Q: One glutamate on a helix of the target meets all three CDR loops of this nanobody. The target is a polyketide biosynthesis acyl carrier protein from Actinomycetes.

Target sequence: MNQVEQAVRAAIVEILPDLPAAEITRDKSLRDLGADSVDRVEIISLLLHRLERAEPISNFAHIPDIGALIEHLSRGNS

Starting nanobody: QVQLQESGGGLVQAGGSLRLSCAASGNTGNISASGWYRQAPGKERELVAGITSIGIIVYADSVKGRFTISRDNAKNTVYLQMNSLKPEDTAVYYCAVRVWYYGGGSTTKRYWGQGTQVTVSS

Co-folded model of the target and the binder:
Amino acid sequence: MNQVEQAVRAAIVEILPDLPAAEITRDKSLRDLGADSVDRVEIISLLLHRLERAEPISNFAHIPDIGALIEHLSRGNS
Amino acid sequence: QVQLQESGGGLVQAGGSLRLSCAASGNTGNISASGWYRQAPGKERELVAGITSIGIIVYADSVKGRFTISRDNAKNTVYLQMNSLKPEDTAVYYCAVRVWYYGGGSTTKRYWGQGTQVTVSS
Repeated sequence: MNQVEQAVRAAIVEILPDLPAAEITRDKSLRDLGADSVDRVEIISLLLHRLERAEPISNFAHIPDIGALIEHLSRGNS
Repeated sequence: QVQLQESGGGLVQAGGSLRLSCAASGNTGNISASGWYRQAPGKERELVAGITSIGIIVYADSVKGRFTISRDNAKNTVYLQMNSLKPEDTAVYYCAVRVWYYGGGSTTKRYWGQGTQVTVSS
């Protein structure tokens, strides 16, 4: 598991601590995992902080699932 | 431990307005998000509006343009101004906050208020 995927999984579990880690699969969205809109903003904000990225949260508005989120965060800064 | 005190609910005619307040007390140093949720009888609880510590605001589609969330950090209080109320807005409204507790093994915890009834008559 690469550094970005590890960070994504950790951020989700921190914001949704009752979520079993096994439920976090690449084909699911944050909404599928039970994250409301505030939870999703908090997860993204935590990721941007921890991965030291300086992009707007709006870049994430159309990311459909966790796999796409990992891929987006694995690319260099735009 | 954080305690939340909600106020401002009540009965109002359709088209009317209410302002809800939620004052947080206790160990409130690191509130990362505050929000208002509602639950009507027989329905799931839903997010109505939220605001994060960095100032990002979200609204449910059903309330956009009618409801406004705001906060006063000095008072640790979050507000929901509800205008143009409709009978479908009738619900128990809950305040919630997420608090970060630091240390080497930092965790978060979400706290909920007891709820305040909002009833909108037709």

How do they fit together?

A: The structures and binding changes here are all predictions, not measurements. With each chain numbered sequentially, that glutamate is target Glu42, and it meets binder Ser32, Ala33 and Arg98, which come from CDR1 and CDR3 only. CDR2 lies alongside, on target Ser37, Val41 and Ile57. Each mutation is made in the best binder so far, the template.

Q: Real talk, is arginine 98 to leucine bad news for binding?

A: No, the prediction is neutral, and the template stays. This CDR3 arginine forms salt bridges with target Asp39 and Glu42 and hydrogen-bonds to the Ile15 backbone. Leucine only rests against Glu42, so those bonds appear replaceable.

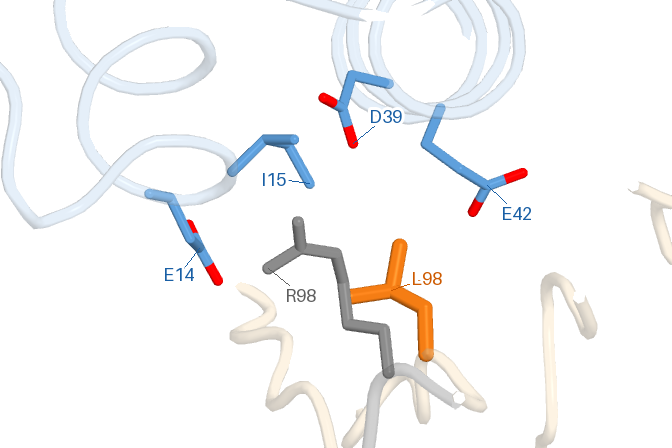
Arginine 98 to leucine, with the old side chain gray, the new one orange, and target residues including Asp39 and Glu42 blue. Here and below, any dashes link polar atoms that lie close in one sampled model; a bond that most other predictions lack is treated as absent in the text.

Q: Does arginine 98 to histidine strengthen binding?

A: No, predicted binding gets weaker. Histidine also gives up the salt bridges and just touches target Glu42. Being more polar than leucine, it may compensate less well through packing.

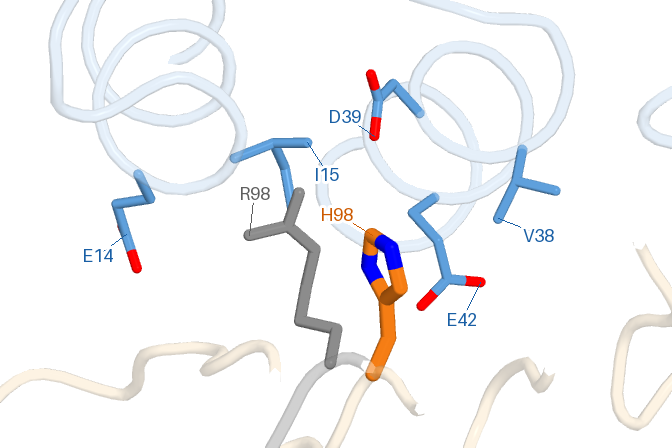
Arginine 98 to histidine, beside target Ile15, Asp39 and Glu42.

Q: Basic question: what does arginine 98 to glycine do to affinity?

A: It reduces predicted affinity. Glycine makes no lasting target contact, and the binder shifts, suggesting that this space needs filling.

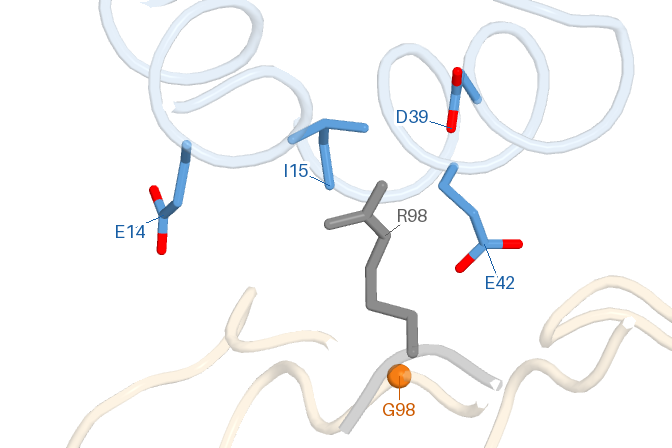
Arginine 98 to glycine, near target Ile15, Asp39 and Glu42.

Q: Is arginine 98 to tyrosine bad news?

A: No, modelled binding holds level. Tyrosine lies against target Ile15, Val38 and Glu42 and hydrogen-bonds to Asp39, plausibly making up for the salt bridges. The template keeps arginine.

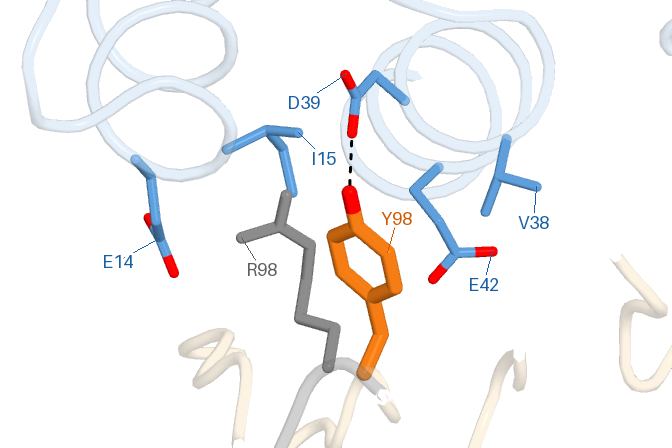
Arginine 98 to tyrosine, with target Ile15, Val38, Asp39 and Glu42.

Q: Does serine 32 to glycine strengthen binding?

A: Yes, predicted binding strengthens, and this design becomes the template. CDR1 loses a hydrogen bond to target Glu42, and binder Arg98 loses its salt bridge there. However, binder Ser53 in CDR2 now bonds to that glutamate through both backbone and side chain. Removing one partner may admit a better one.

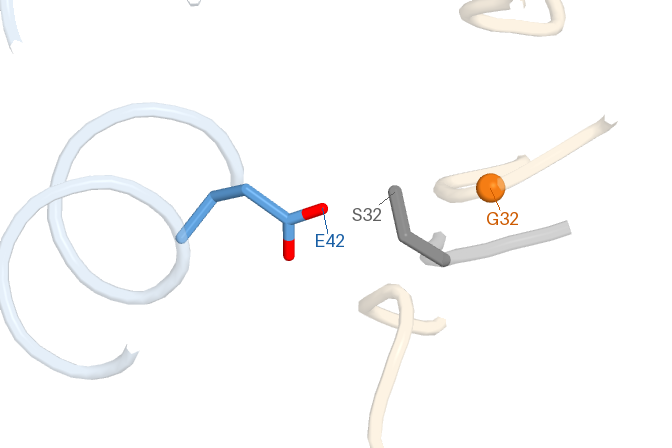
Serine 32 to glycine, beside target Glu42.

Q: What does serine 106 to valine do to affinity?

A: It raises computed affinity, so valine joins Gly32 in the template. The CDR3 serine only grazes target Glu14 and Arg50. Valine nestles against target Leu46 and makes a backbone hydrogen bond to Arg50. The binder also shifts, bringing its Ile54 onto target Val41 and Ile57 while its Tyr37 leaves target Asp36. Better hydrophobic packing probably explains the gain.

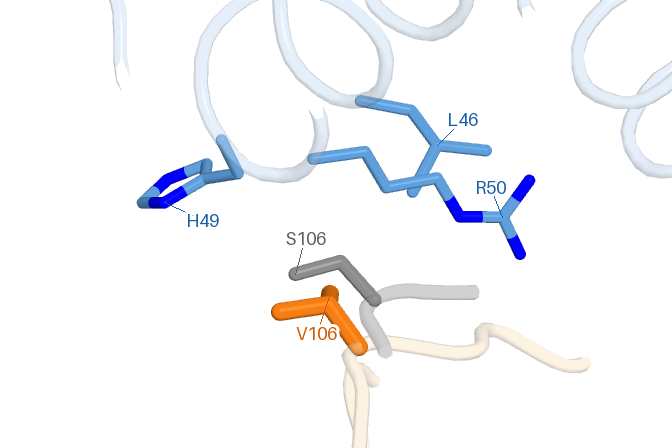
Serine 106 to valine, with target Leu46, His49 and Arg50 and the old binder overlaid on the new pose.

Q: Real talk, is valine 106 to histidine bad news?

A: Yes, predicted binding suffers badly. Histidine sits against target Glu14, abandoning Leu46 and Arg50. The binder moves, and its Ile54 loses its hydrophobic contacts. A larger, polar ring seems ill suited to valine's spot.

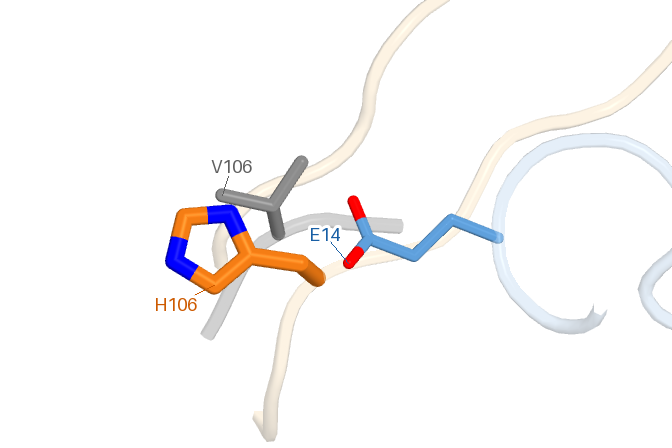
Valine 106 to histidine, with target Glu14 and the old binder overlaid on the new pose.

Q: Does tryptophan 100 to arginine strengthen binding?

A: No, modelled binding gets far weaker. In the template, this CDR3 tryptophan covers target Ser45, Leu46 and His49 and hydrogen-bonds to Glu42. Arginine finds no stable partner despite the acidic residues nearby, so charge apparently cannot replace the broad ring.

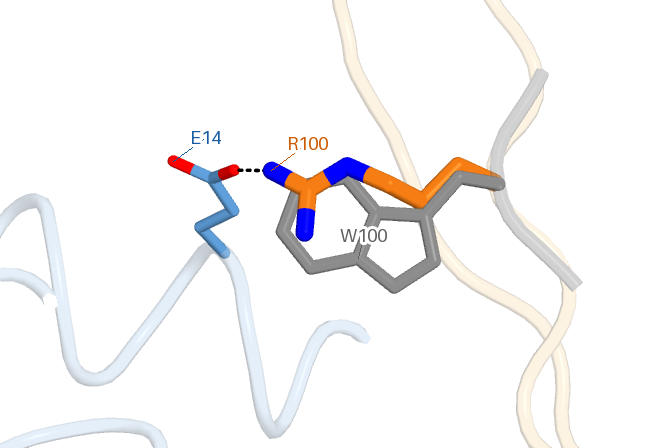
Tryptophan 100 to arginine, with target Glu14 and the old binder overlaid on the new pose.

Q: What does arginine 110 to tyrosine do to affinity?

A: It lowers expected affinity. This CDR3 arginine forms a salt bridge with target Asp39, whereas tyrosine holds on to nothing. The lost charge pair is the likely cause.

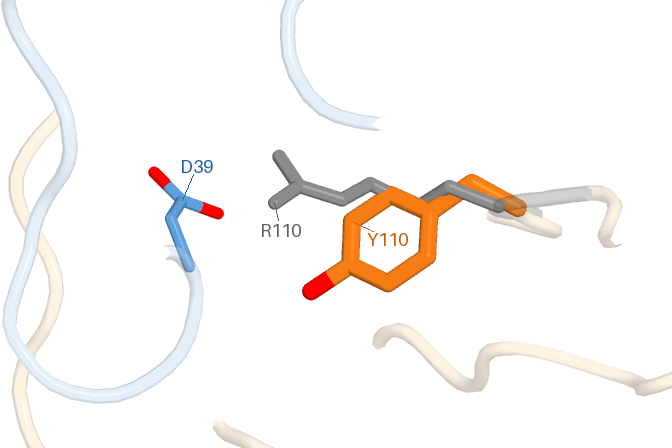
Arginine 110 to tyrosine, beside target Asp39.

Q: Is serine 53 to tyrosine bad news?

A: Yes, binding suffers in the prediction. Serine's hydrogen bonds to target Glu42 vanish, as does the one from binder Trp100, and tyrosine gains no steady contact. Its ring may be too bulky to take serine's place.

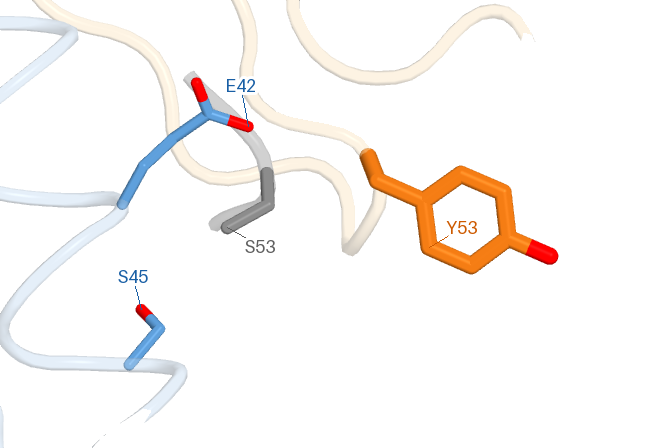
Serine 53 to tyrosine, near target Glu42 and Ser45.

Q: Does serine 53 to aspartate strengthen binding?

A: No, computed binding weakens. The same hydrogen bonds to target Glu42 disappear. Aspartate is fairly small, but its charged side chain cannot donate a hydrogen bond and probably repels the glutamate.

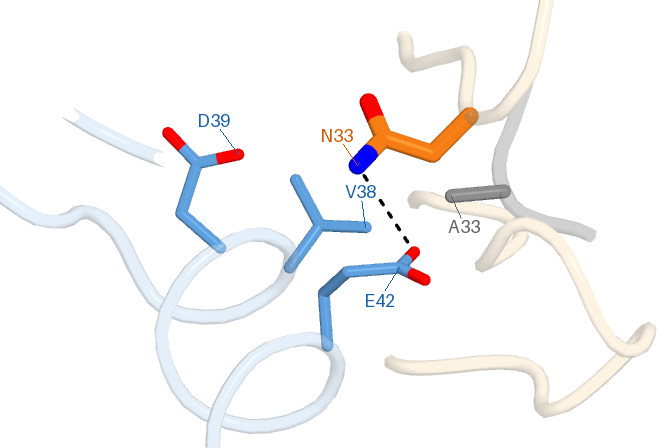
Serine 53 to aspartate, near target Glu42 and Ser45.

Q: What does alanine 33 to asparagine do to affinity?

A: It sharply reduces predicted affinity. This CDR1 alanine rests against target Glu42. Asparagine hydrogen-bonds to that glutamate and touches target Val38, but the binder shifts and its Thr52 and Ile54 lose contacts with target Val38 and Val41. The extra bulk seems to cost more than the bond returns.

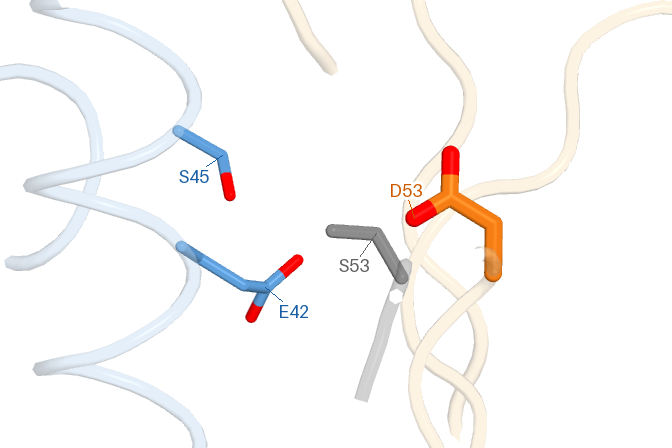
Alanine 33 to asparagine, with target Val38, Asp39 and Glu42.

Q: Real talk, is threonine 52 to leucine bad news?

A: No, the prediction is neutral, and threonine stays. In CDR2 it touches target Val38 and Val41, while leucine reaches only Val41. Binder Ser53 loses its bonds to target Glu42, perhaps offset by gains such as binder Arg98's restored salt bridge there.

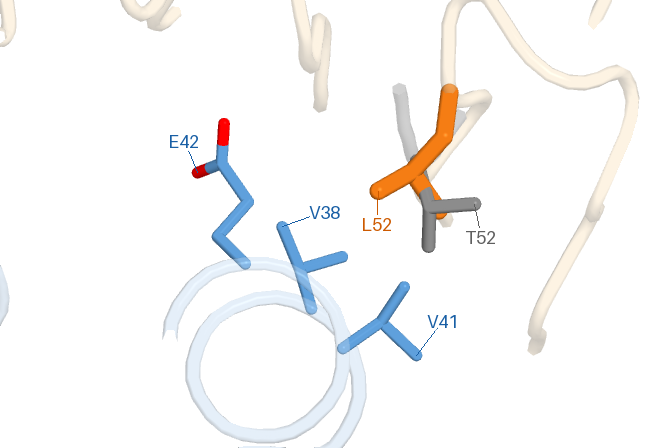
Threonine 52 to leucine, beside target Val38, Val41 and Glu42.

Q: Does valine 58 to phenylalanine strengthen binding?

A: Yes, modelled binding strengthens, making this design the template. The CDR2 valine reaches only target Ser37, whereas phenylalanine also covers Val38 and Val41, likely burying more hydrophobic surface. Binder Tyr37 regains its hydrogen bond to target Asp36.

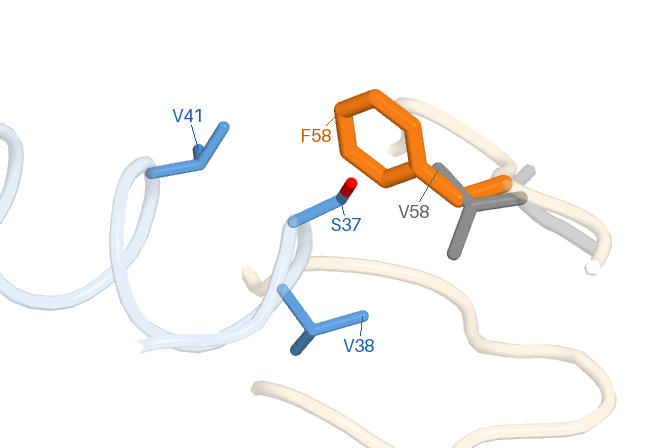
Valine 58 to phenylalanine, with target Ser37, Val38 and Val41.

Q: What does arginine 98 to phenylalanine do to affinity?

A: It leaves predicted affinity about the same, so arginine stays. In this template, arginine lies against target Ile15 and Glu42 and bonds to the Ile15 backbone. Phenylalanine keeps the packing without the bond, again suggesting that packing matters more than charge here.

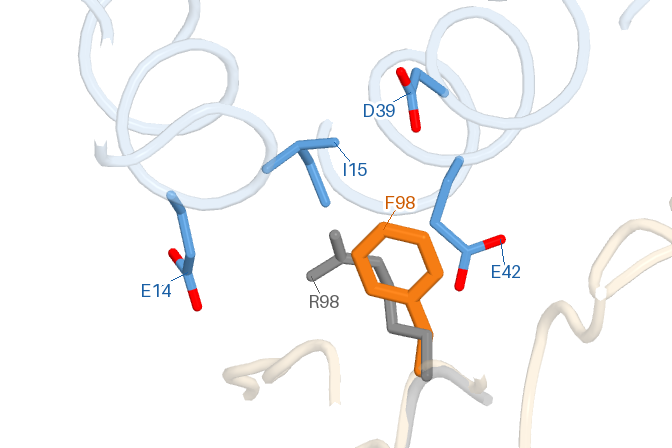
Arginine 98 to phenylalanine, near target Ile15, Asp39 and Glu42.

Q: Is serine 53 to phenylalanine bad news?

A: Yes, expected binding suffers greatly. The backbone hydrogen bond to target Glu42 survives, but the side-chain one goes, and binder Val106 stops packing against target Arg50. The contacts don't explain why this fares so much worse than its template.

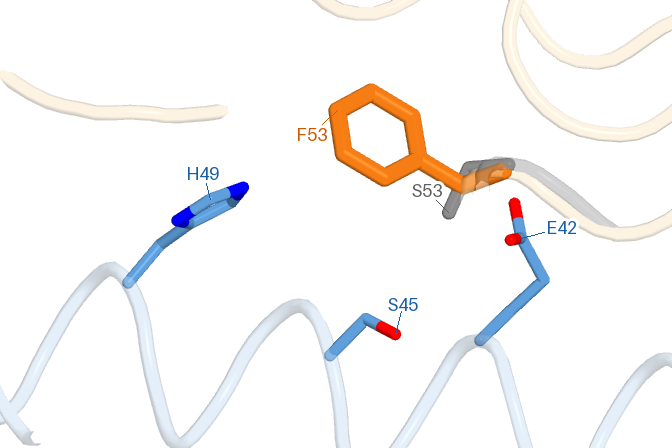
Serine 53 to phenylalanine, with target Glu42, Ser45 and His49.

Q: Does alanine 33 to valine strengthen binding?

A: No, predicted binding gets far weaker. Valine touches target Val38 as well as Glu42, but the binder shifts and its Thr52 comes off target Val38 and Val41. As with asparagine, there seems to be too little room.

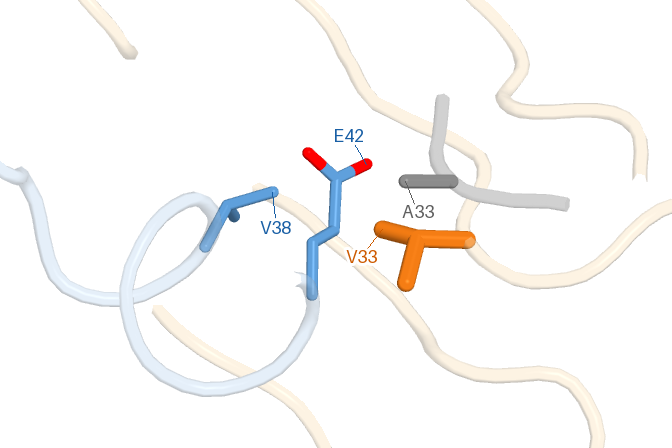
Alanine 33 to valine, beside target Val38 and Glu42.

Q: What does valine 106 to proline do to affinity?

A: It leaves computed affinity about level, and valine stays. Proline trades target Leu46 for His49 while keeping the packing and backbone hydrogen bond with Arg50, which may be enough.

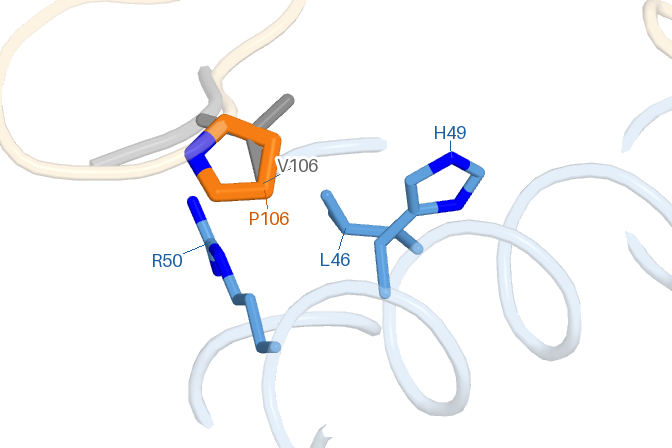
Valine 106 to proline, with target Leu46, His49 and Arg50.

Q: Which design comes out best overall?

A: The one combining serine 32 to glycine, serine 106 to valine and valine 58 to phenylalanine. Its predicted binding is far better than the starting nanobody's, and its interface is modelled with confidence.

Final sequence: QVQLQESGGGLVQAGGSLRLSCAASGNTGNIGASGWYRQAPGKERELVAGITSIGIIFYADSVKGRFTISRDNAKNTVYLQMNSLKPEDTAVYYCAVRVWYYGGGVTTKRYWGQGTQVTVSS

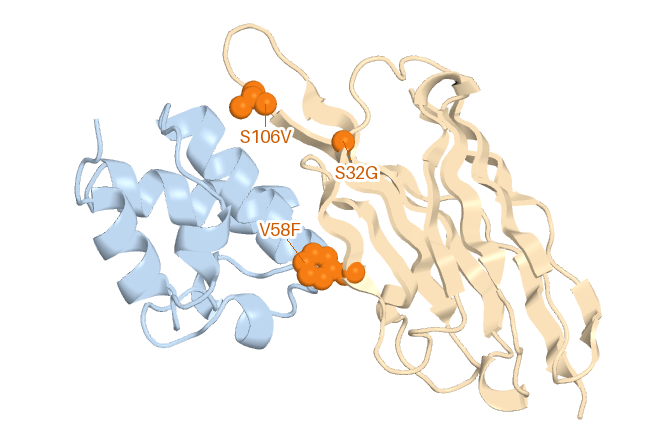
The whole final complex, with the target pale blue, the binder pale orange and the changed side chains as orange spheres.

Q: So what does this target want from a binder?

A: The predictions favor hydrogen-bond donors around target Glu42, supplied by binder Ser53 and Trp100, with glycine at binder position 32. On either side they favor hydrophobic cover: binder Phe58 over target Val38 and Val41, the Trp100 ring over target Leu46 and His49, and a compact valine or proline at binder position 106 beside target Arg50. Binder Arg110 supplies a useful charge opposite target Asp39, whereas binder position 98 accepts arginine, leucine, tyrosine or phenylalanine.

In the binder, the predictions argue against enlarging Ala33, putting aromatic or acidic residues at 53, using glycine or histidine at 98, swapping Trp100 for arginine, and placing histidine at 106.